Q: The target is an IPT/TIG domain-containing protein from Pseudomonadota, possibly just one domain of it.

Target sequence: MALSLIMLLGLVSPASAQSEIAAPVVNSVTPTSGPTAGGALVYISGSGFSHAQPTGAVKIGATNATYTIRSDTQITATAPANAAGTYDITVTTPGGTSVTSAADQYTYVAPPMVSSFSPSAGPTTAGRR

Starting antibody Fv: VH: EVQLVESGGGLIQPGGSLRLSCAASGLTLSSSRMSWVRQAPGKGLEWVSVISTYGNTQYADSVKGRFTISRDNSKNTLYLQMNSLRAEDTAVYYCARLKDGLDSWGQGTLVTVSS VL: DIQMTQSPSSLSASVGDRVTITCQASQDIFFFLNWYQQKPGKAPKLLIYDANKLHTGVPSRFSGSGSGTDFTFTISSLQPEDIATYYCQQDIILPLTFGQGTRLEIK

Folding the sequences together gives this model.
């Protein structure tokens, strides 16, 4: 009894309490694309977000985003600048890092070609969805 | 049912310090996001600070480094320690629960920073 | 930071009138927009959250609509007790930011 209980209590030690917390899941990101300069807001739906730290928990690729944890199911983030390409958005809590999937992908789109003058950068895609 | 009562406001000189308290009943502070919001006389509302259910804190740029939000879960009481006070900190200070919006507010406590 | 602009800054209306206040965000905030009522000398009171959801105990004459950057708050039939200043506020990202307020009076 005591050894069996110790094994169960060992599993519910501080580390076991964390192991009983499932890793977060990202179910959707909206919009799914934005400019390489960053700055667009991204709404992240999922589960398991409540334990995330206030900084460093949300990344787009390898780059930290700034964000607000609104609830266990909602994060709102500002996309950081990144090179053009498609990246996974991940959320990390003591329960682990969200497993990547097609549902968490965010695509950085390069702006129209800029020839030589910074004040006359070509058309900018202003809208976000 | 939910009741938030602020106290600790008063008149203070620039550079001084005050600690505001917010006694809560009808909710458990350890399971709620809590915020301070202020309103200068005759002016609009300005967010000051938030503390998460896990004790993580964030601050408006205007108060960062001078103000500290904290809570004592055993007393079910939220605090705002205000240091290096300036005239522009003069306001009514409200505590509020942040859930679906700021859905419960205290009555406010006035802080006046004047020579 | 997200700037919130309310219109108008003040208005007068008669009891029974339909009152409309607008709020514009400086960028897309989806539906993360709240409305508050503040009577003179009192704390603000939440009326509407998530753009269009009525907070518990709020009379049904109050409503909200909109998404993205443009939001509308409506009182369907103005009552004498509705004299107050009304604020919109985004909570999509910190810092939380409020509109400048709309002061509503009875003619």
């Amino acid at each position: 009894m005591a050894l069996s209980l110790i094994m169960l209590l060992g599993l519910v030690s501080p580390a076991s309490a964390q192991s009983e917390i499932a890793a977060p899941v990202v179910n959707s990101v909206t919009p799914t694309s934005g400019p390489t300069a960053g700055g667009a807001l991204v709404y992240i739906s999922g589960s398991g977000f409540s334990h995330a730290q206030p900084t460093g928990a949300v990344k787009i690729g390898a780059t930290n985003a700034t964000y607000t944890i609104r609830s266990d199911t909602q994060i709102t983030a500002t996309a950081p600048a990144n090179a053009a390409g498609t990246y996974d958005i991940t959320v990390t809590t003591p329960g682990g890092t969200s497993v990547t999937s097609a549902a968490d992908q965010y695509t950085y789109v390069a702006p129209p070609m800029v020839s030589s003058f910074s004040p006359s950068a070509g058309p900018t895609t202003a809208g976000r969805r | 049912e939910v009741q938030l009562v602020e106290s600790g406001g008063g008149l203070i000189q620039p550079g001084g310090s005050l600690r505001l308290s917010c006694a809560a009943s009808g909710l458990t502070l350890s399971s709620s996001r809590m915020s301070w919001v202020r309103q200068a006389p005759g002016k609009g509302l300005e967010w000051v600070s938030v503390i998460s259910t896990y004790g993580n804190t964030q601050y408006a740029d205007s108060v960062k480094g001078r103000f500290t939000i904290s809570r004592d879960n055993s007393k079910n009481t939220l605090y705002l320690q205000m240091n290096s006070l300036r005239a522009e900190d003069t306001a009514v200070y409200y505590c509020a629960r942040l859930k679906d919006g700021l859905d419960s507010w205290g009555q406010g406590t006035l802080v006046t920073v004047s020579s | 930071d997200i700037q919130m602009t309310q219109s108008p800054s003040s208005l007068s209306a008669s009891v029974g009138d339909r009152v409309t206040i607008t709020c514009q965000a400086s960028q897309d905030i989806f539906f993360f927009l709240n409305w508050y009522q503040q009577k003179p000398g009192k704390a603000p009171k939440l009326l509407i959250y998530d753009a269009n959801k009525l907070h518990t105990g709020v009379p049904s004459r109050f409503s909200g609509s909109g998404s993205g950057t443009d939001f509308t708050f409506t009182i369907s039939s103005l009552q004498p007790e509705d004299i107050a200043t009304y604020y919109c506020q985004q909570d999509i990202i910190l810092p939380l930011t409020f509109g400048q307020g709309t002061r509503l009076e009875i003619k």

Where do they meet?

A: All structures and binding effects here are computed predictions, not measurements. H: and L: mark the heavy and light chains, target residues have no prefix, and numbering is sequential along each chain.

The light chain covers L41, Y43 and T76, largely with hydrophobic side chains. R70 forms salt bridges with L:D50 and L:D91 and also contacts H:R33. CDR-H2 meets the loop bearing S50, H51 and P54.

Q: How would you describe the predicted impact of L:I92→V on binding?

A: Positive, most likely, so it carries forward. Valine in this CDR-L3 position keeps isoleucine's packing on L41 and T76 and its backbone hydrogen bond to T76. The smaller side chain may fit more comfortably, though the contacts show no difference.

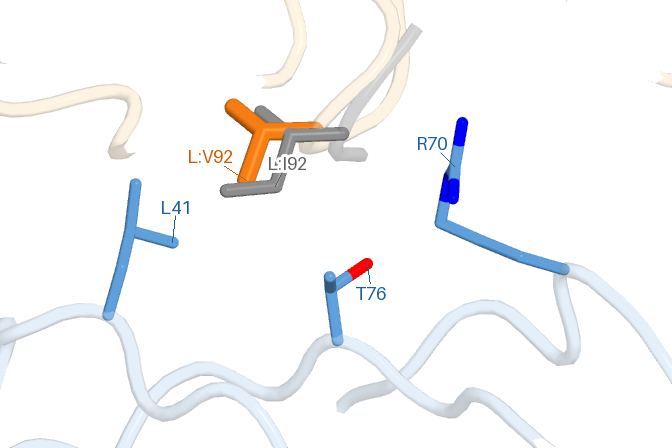
L:I92→V beside L41, R70 and T76, with the old side chain gray, the new one orange and target residues blue. Here and below, any dashes link polar atoms that lie close in one sampled model; the description keeps to bonds found in a majority of the models.

Q: Should I expect H:Y54→W with L:Q27→L to leave binding intact, or change it?

A: Change it, for the better, in the prediction, and both stay. In CDR-H2, tyrosine lay against S50, while the broader tryptophan also reaches H51 and I69. In CDR-L1, glutamine only grazed L41, whereas leucine packs against it. H:N56 and L:L94 gain hydrogen bonds, although L:F31 and L:F32 lose some packing. Added hydrophobic contact may help, but neither substitution can take sole credit.

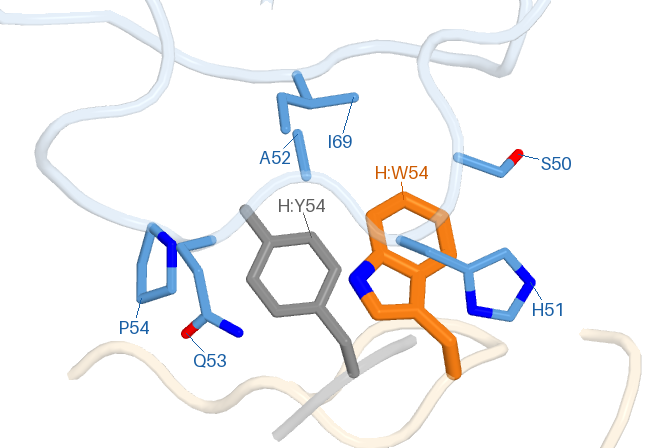
H:Y54→W near S50, H51 and I69.

Q: Classify L:L94→N as affinity-enhancing, affinity-reducing or neutral.

A: Affinity-enhancing, as modelled, and it joins the running best. Asparagine gives up leucine's packing on T68 but keeps the backbone hydrogen bond to it. Neighbouring L:I93 gains packing on L41 and T76, so CDR-L3 may settle better.

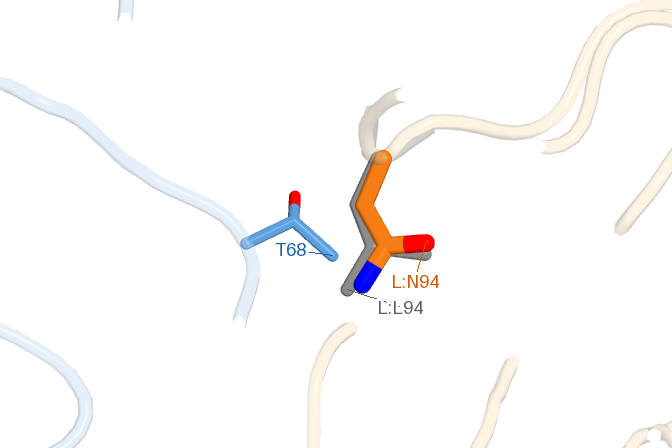
L:L94→N beside T68.

Q: Relative to the running best, would L:D28→E be expected to raise or lower binding?

A: Lower it sharply, most likely. Either acid in this CDR-L1 position merely brushes L41. Elsewhere, H:W54 loses I69 and L:I93 loses T76, while L:F30 and L:F32 gain contacts. These changes do not readily explain so large a drop.

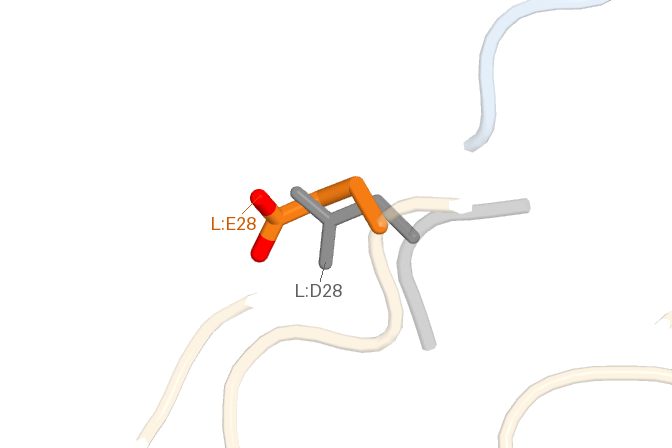
L:D28→E, with no target residue close enough to be drawn.

Q: Is L:N94→Y predicted to be tolerated without loss of affinity?

A: No, much of the computed affinity is lost. Tyrosine rests on T68, but the backbone hydrogen bond that both leucine and asparagine allowed is gone, as is H:N56's bond to A52. The bulky ring may displace the loop.

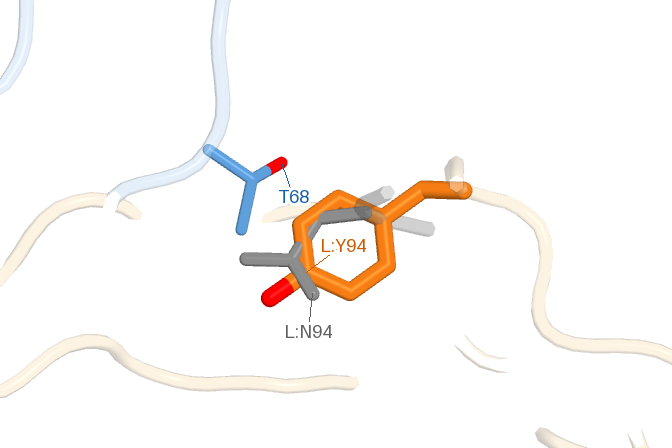
L:N94→Y beside T68.

Q: What impact on binding do you predict for L:F30→I?

A: Strongly negative, most likely. This CDR-L1 phenylalanine spans P31, L41 and Y43, while isoleucine reaches only Y43. Neighbouring residues pick up contacts with Y43, but apparently cannot replace the ring's broad coverage.

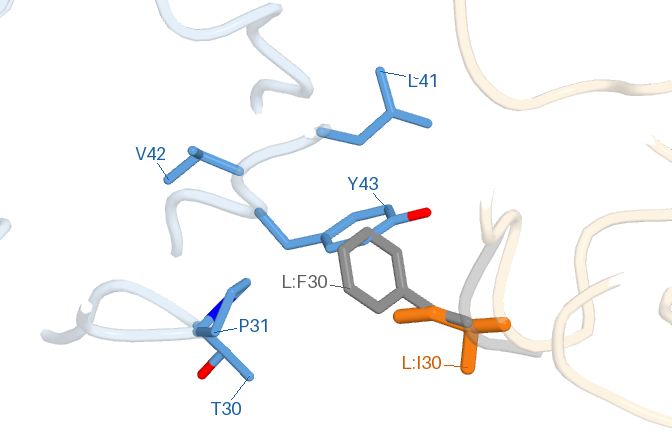
L:F30→I near P31, L41 and Y43.

Q: Should I expect L:I93→L to leave binding intact?

A: No, the prediction is a large change for the worse. Isoleucine touches L41, T68 and T76, but leucine keeps only L41. The two are the same size, which suggests that branching close to the backbone matters here.

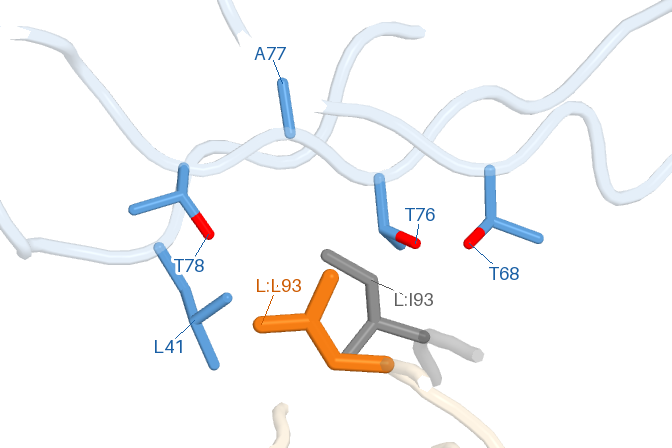
L:I93→L near L41, T68 and T76.

Q: How would you classify L:V92→Q?

A: Strongly affinity-reducing, as modelled. Glutamine retains valine's contacts and adds a hydrogen bond to T76, while L:F30 loses L41. The extra bond may not repay the cost of putting a longer, polar side chain against hydrophobic L41.

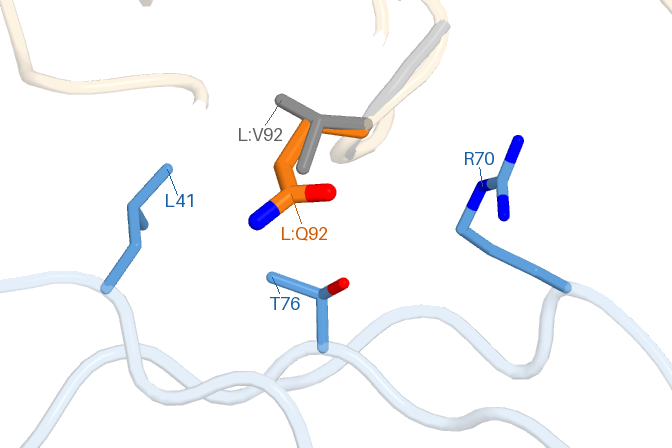
L:V92→Q beside L41, R70 and T76.

Q: Would L:F32→L with L:N94→Q be expected to raise or lower binding?

A: Lower it greatly, most likely. Leucine in CDR-L1 still touches Y43 and R70, as phenylalanine did, but glutamine loses the backbone hydrogen bond to T68 and hardly meets that residue. The antibody shifts, and H:W54 leaves S50 and I69. This trial cannot divide the blame.

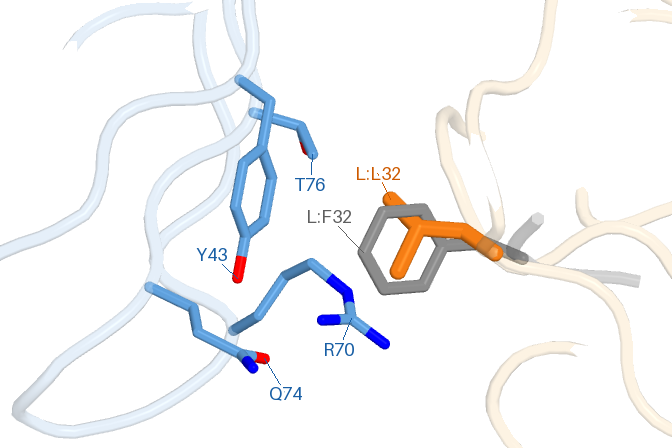
L:F32→L near Y43 and R70.

Q: Is L:V92→D likely to be tolerated?

A: No, predicted affinity falls steeply. The variant has no reliable bound arrangement, so its contacts are unknown. A charge where valine meets L41 and T76 is plausibly costly, consistent with the result for polar glutamine.

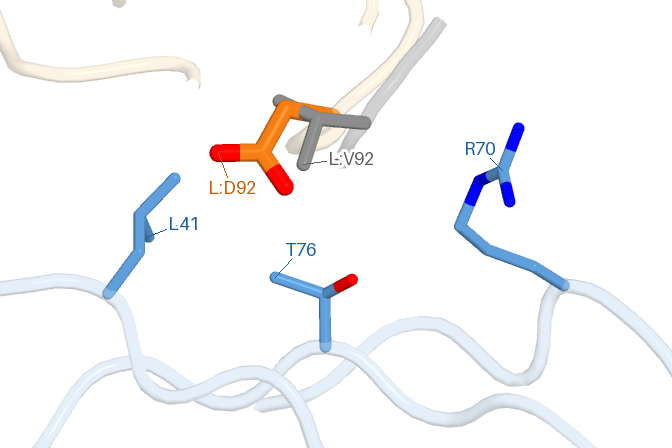
L:V92→D laid onto the earlier design's pose, near L41, R70 and T76.

Q: How would you describe the predicted impact of L:I93→Y?

A: Very negative, most likely. The antibody cannot be placed on the target with confidence. Tyrosine may be too large for the space isoleucine occupies among L41, T68 and T76.

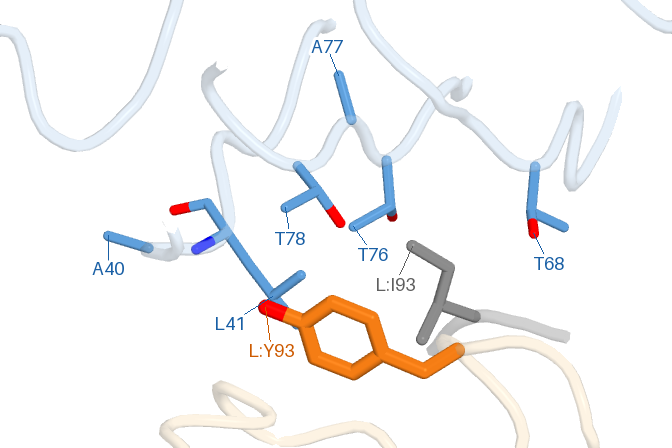
L:I93→Y laid onto the earlier design's pose, near L41, T68 and T76.

Q: Should I expect H:W54→Y with H:N56→R to preserve binding or change it?

A: Change it, much for the worse, in the prediction. Tyrosine holds S50 and H51 but loses tryptophan's reach to I69. Arginine keeps asparagine's contacts with A52 and P54, adding a hydrogen bond to the S50 backbone and packing on Q53. Those additions do not rescue the pair, and neither substitution's effect is isolated.

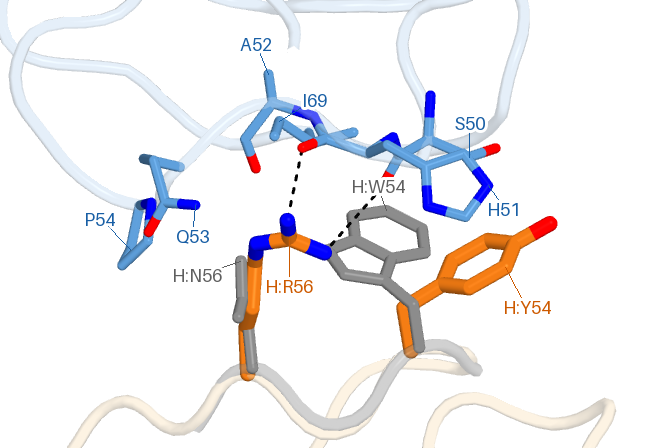
H:W54→Y and H:N56→R near S50, H51, A52, Q53, P54 and I69.

Q: Classify the variant with H:R33→F and H:W54→L.

A: Strongly affinity-reducing, as computed. Arginine in CDR-H1 lay against R70, whereas phenylalanine only skims I69. Leucine keeps just H51 of tryptophan's partners, and the antibody moves on the target. Both losses could contribute.

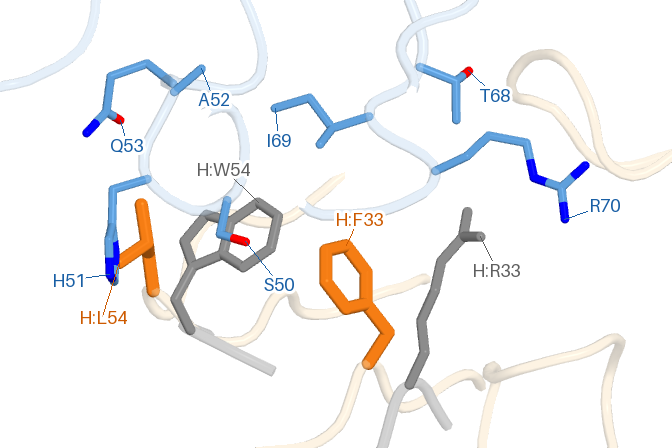
H:R33→F and H:W54→L near S50, H51, I69 and R70.

Q: Would L:F32→L alone be expected to raise or lower binding?

A: Lower it, most likely, though less than when paired with L:N94→Q. Contact with Y43 and R70 persists, but the hydrogen bonds from H:N56 to A52 and L:N94 to T68 disappear. A flat ring against tyrosine and arginine may position the antibody better.

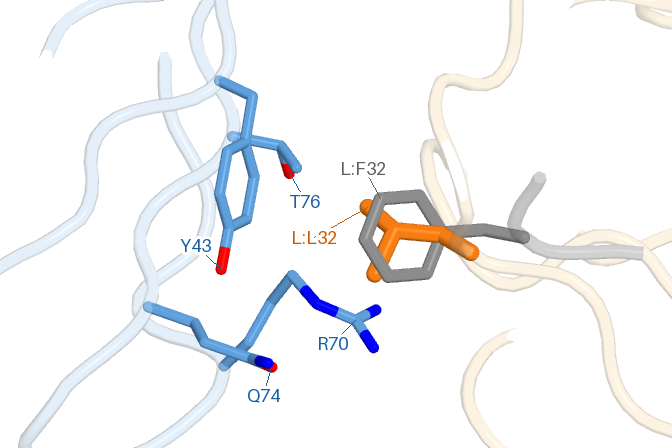
L:F32→L beside Y43, R70 and T76.

Q: Is L:I93→R predicted to be tolerated without loss of affinity?

A: No, the modelled loss is large. Arginine keeps L41 and hydrogen-bonds to T78, but gives up T68 and T76, and L:N94's backbone bond goes too. As with leucine and tyrosine, the result suggests a need for isoleucine's compact shape.

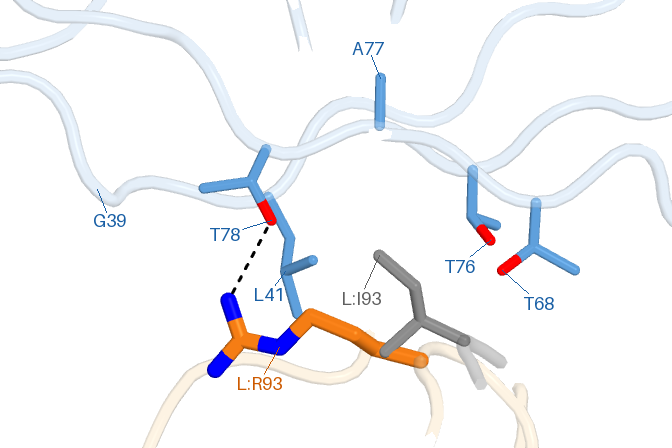
L:I93→R near L41, T68, T76 and T78.

Q: What is the predicted impact of H:R33→K with H:S52→M?

A: Positive, most likely, and both carry forward. Lysine trades arginine's packing on R70 for a hydrogen bond to its backbone. In CDR-H2, serine had no consistent contact, while methionine lightly touches I69 and R70. L:N94 gains packing on T68 as L:I93 loses T76. Either substitution, or both, could supply the gain.

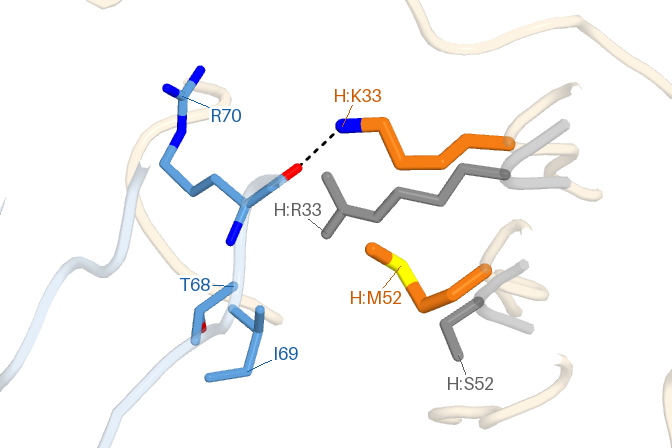
H:R33→K and H:S52→M near T68, I69 and R70.

Q: Should I expect L:D91→L to leave binding intact, or change it?

A: Change it, greatly for the worse, in the prediction. No dependable complex emerges. This CDR-L3 aspartate holds R70 through a salt bridge and a backbone hydrogen bond, and uncharged leucine cannot supply the bridge, which probably explains the loss.

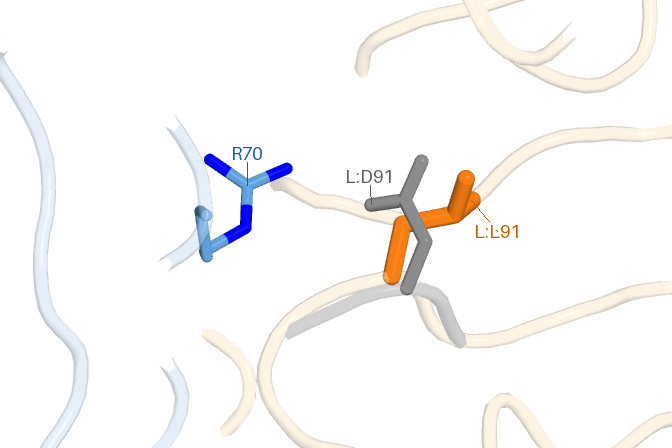
L:D91→L laid onto the earlier design's pose, beside R70.

Q: Which design is best overall?

A: The one combining H:R33→K, H:S52→M, H:Y54→W, L:Q27→L, L:I92→V and L:L94→N. Its predicted binding is far better than the starting design's, and its interface is modelled with confidence.

Its sequence: VH: EVQLVESGGGLIQPGGSLRLSCAASGLTLSSSKMSWVRQAPGKGLEWVSVIMTWGNTQYADSVKGRFTISRDNSKNTLYLQMNSLRAEDTAVYYCARLKDGLDSWGQGTLVTVSS VL: DIQMTQSPSSLSASVGDRVTITCQASLDIFFFLNWYQQKPGKAPKLLIYDANKLHTGVPSRFSGSGSGTDFTFTISSLQPEDIATYYCQQDVINPLTFGQGTRLEIK

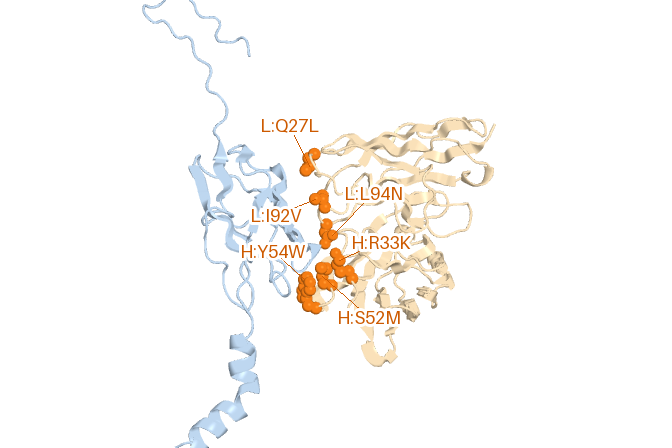
The whole final complex, with the target pale blue, the binder pale orange and side chains that differ from the start as orange spheres.

Q: What does this target want from a binder?

A: Around R70, the predictions favor an acid at L:D91 and an aromatic ring at L:F32. Across L41, Y43, T68 and T76, they favor the broad ring of L:F30 and the compact, branched hydrophobic side chains of L:V92 and L:I93. L:N94 suits the contact with T68 while preserving its backbone hydrogen bond.

They also favor H:W54 spanning S50, H51 and I69 with L:L27 against L41, and H:K33 bonding to the R70 backbone with H:M52 nearby, though these gains appear only as pairs. H:N56 supplies a hydrogen bond to the A52 backbone.

They argue against removing the charge of L:D91, replacing the rings of L:F30 or L:F32 with aliphatic side chains, making L:V92 polar, reshaping L:I93, putting a bulky ring at L:N94, or lengthening L:D28. An extra hydrogen bond does not appear to compensate for disturbed packing.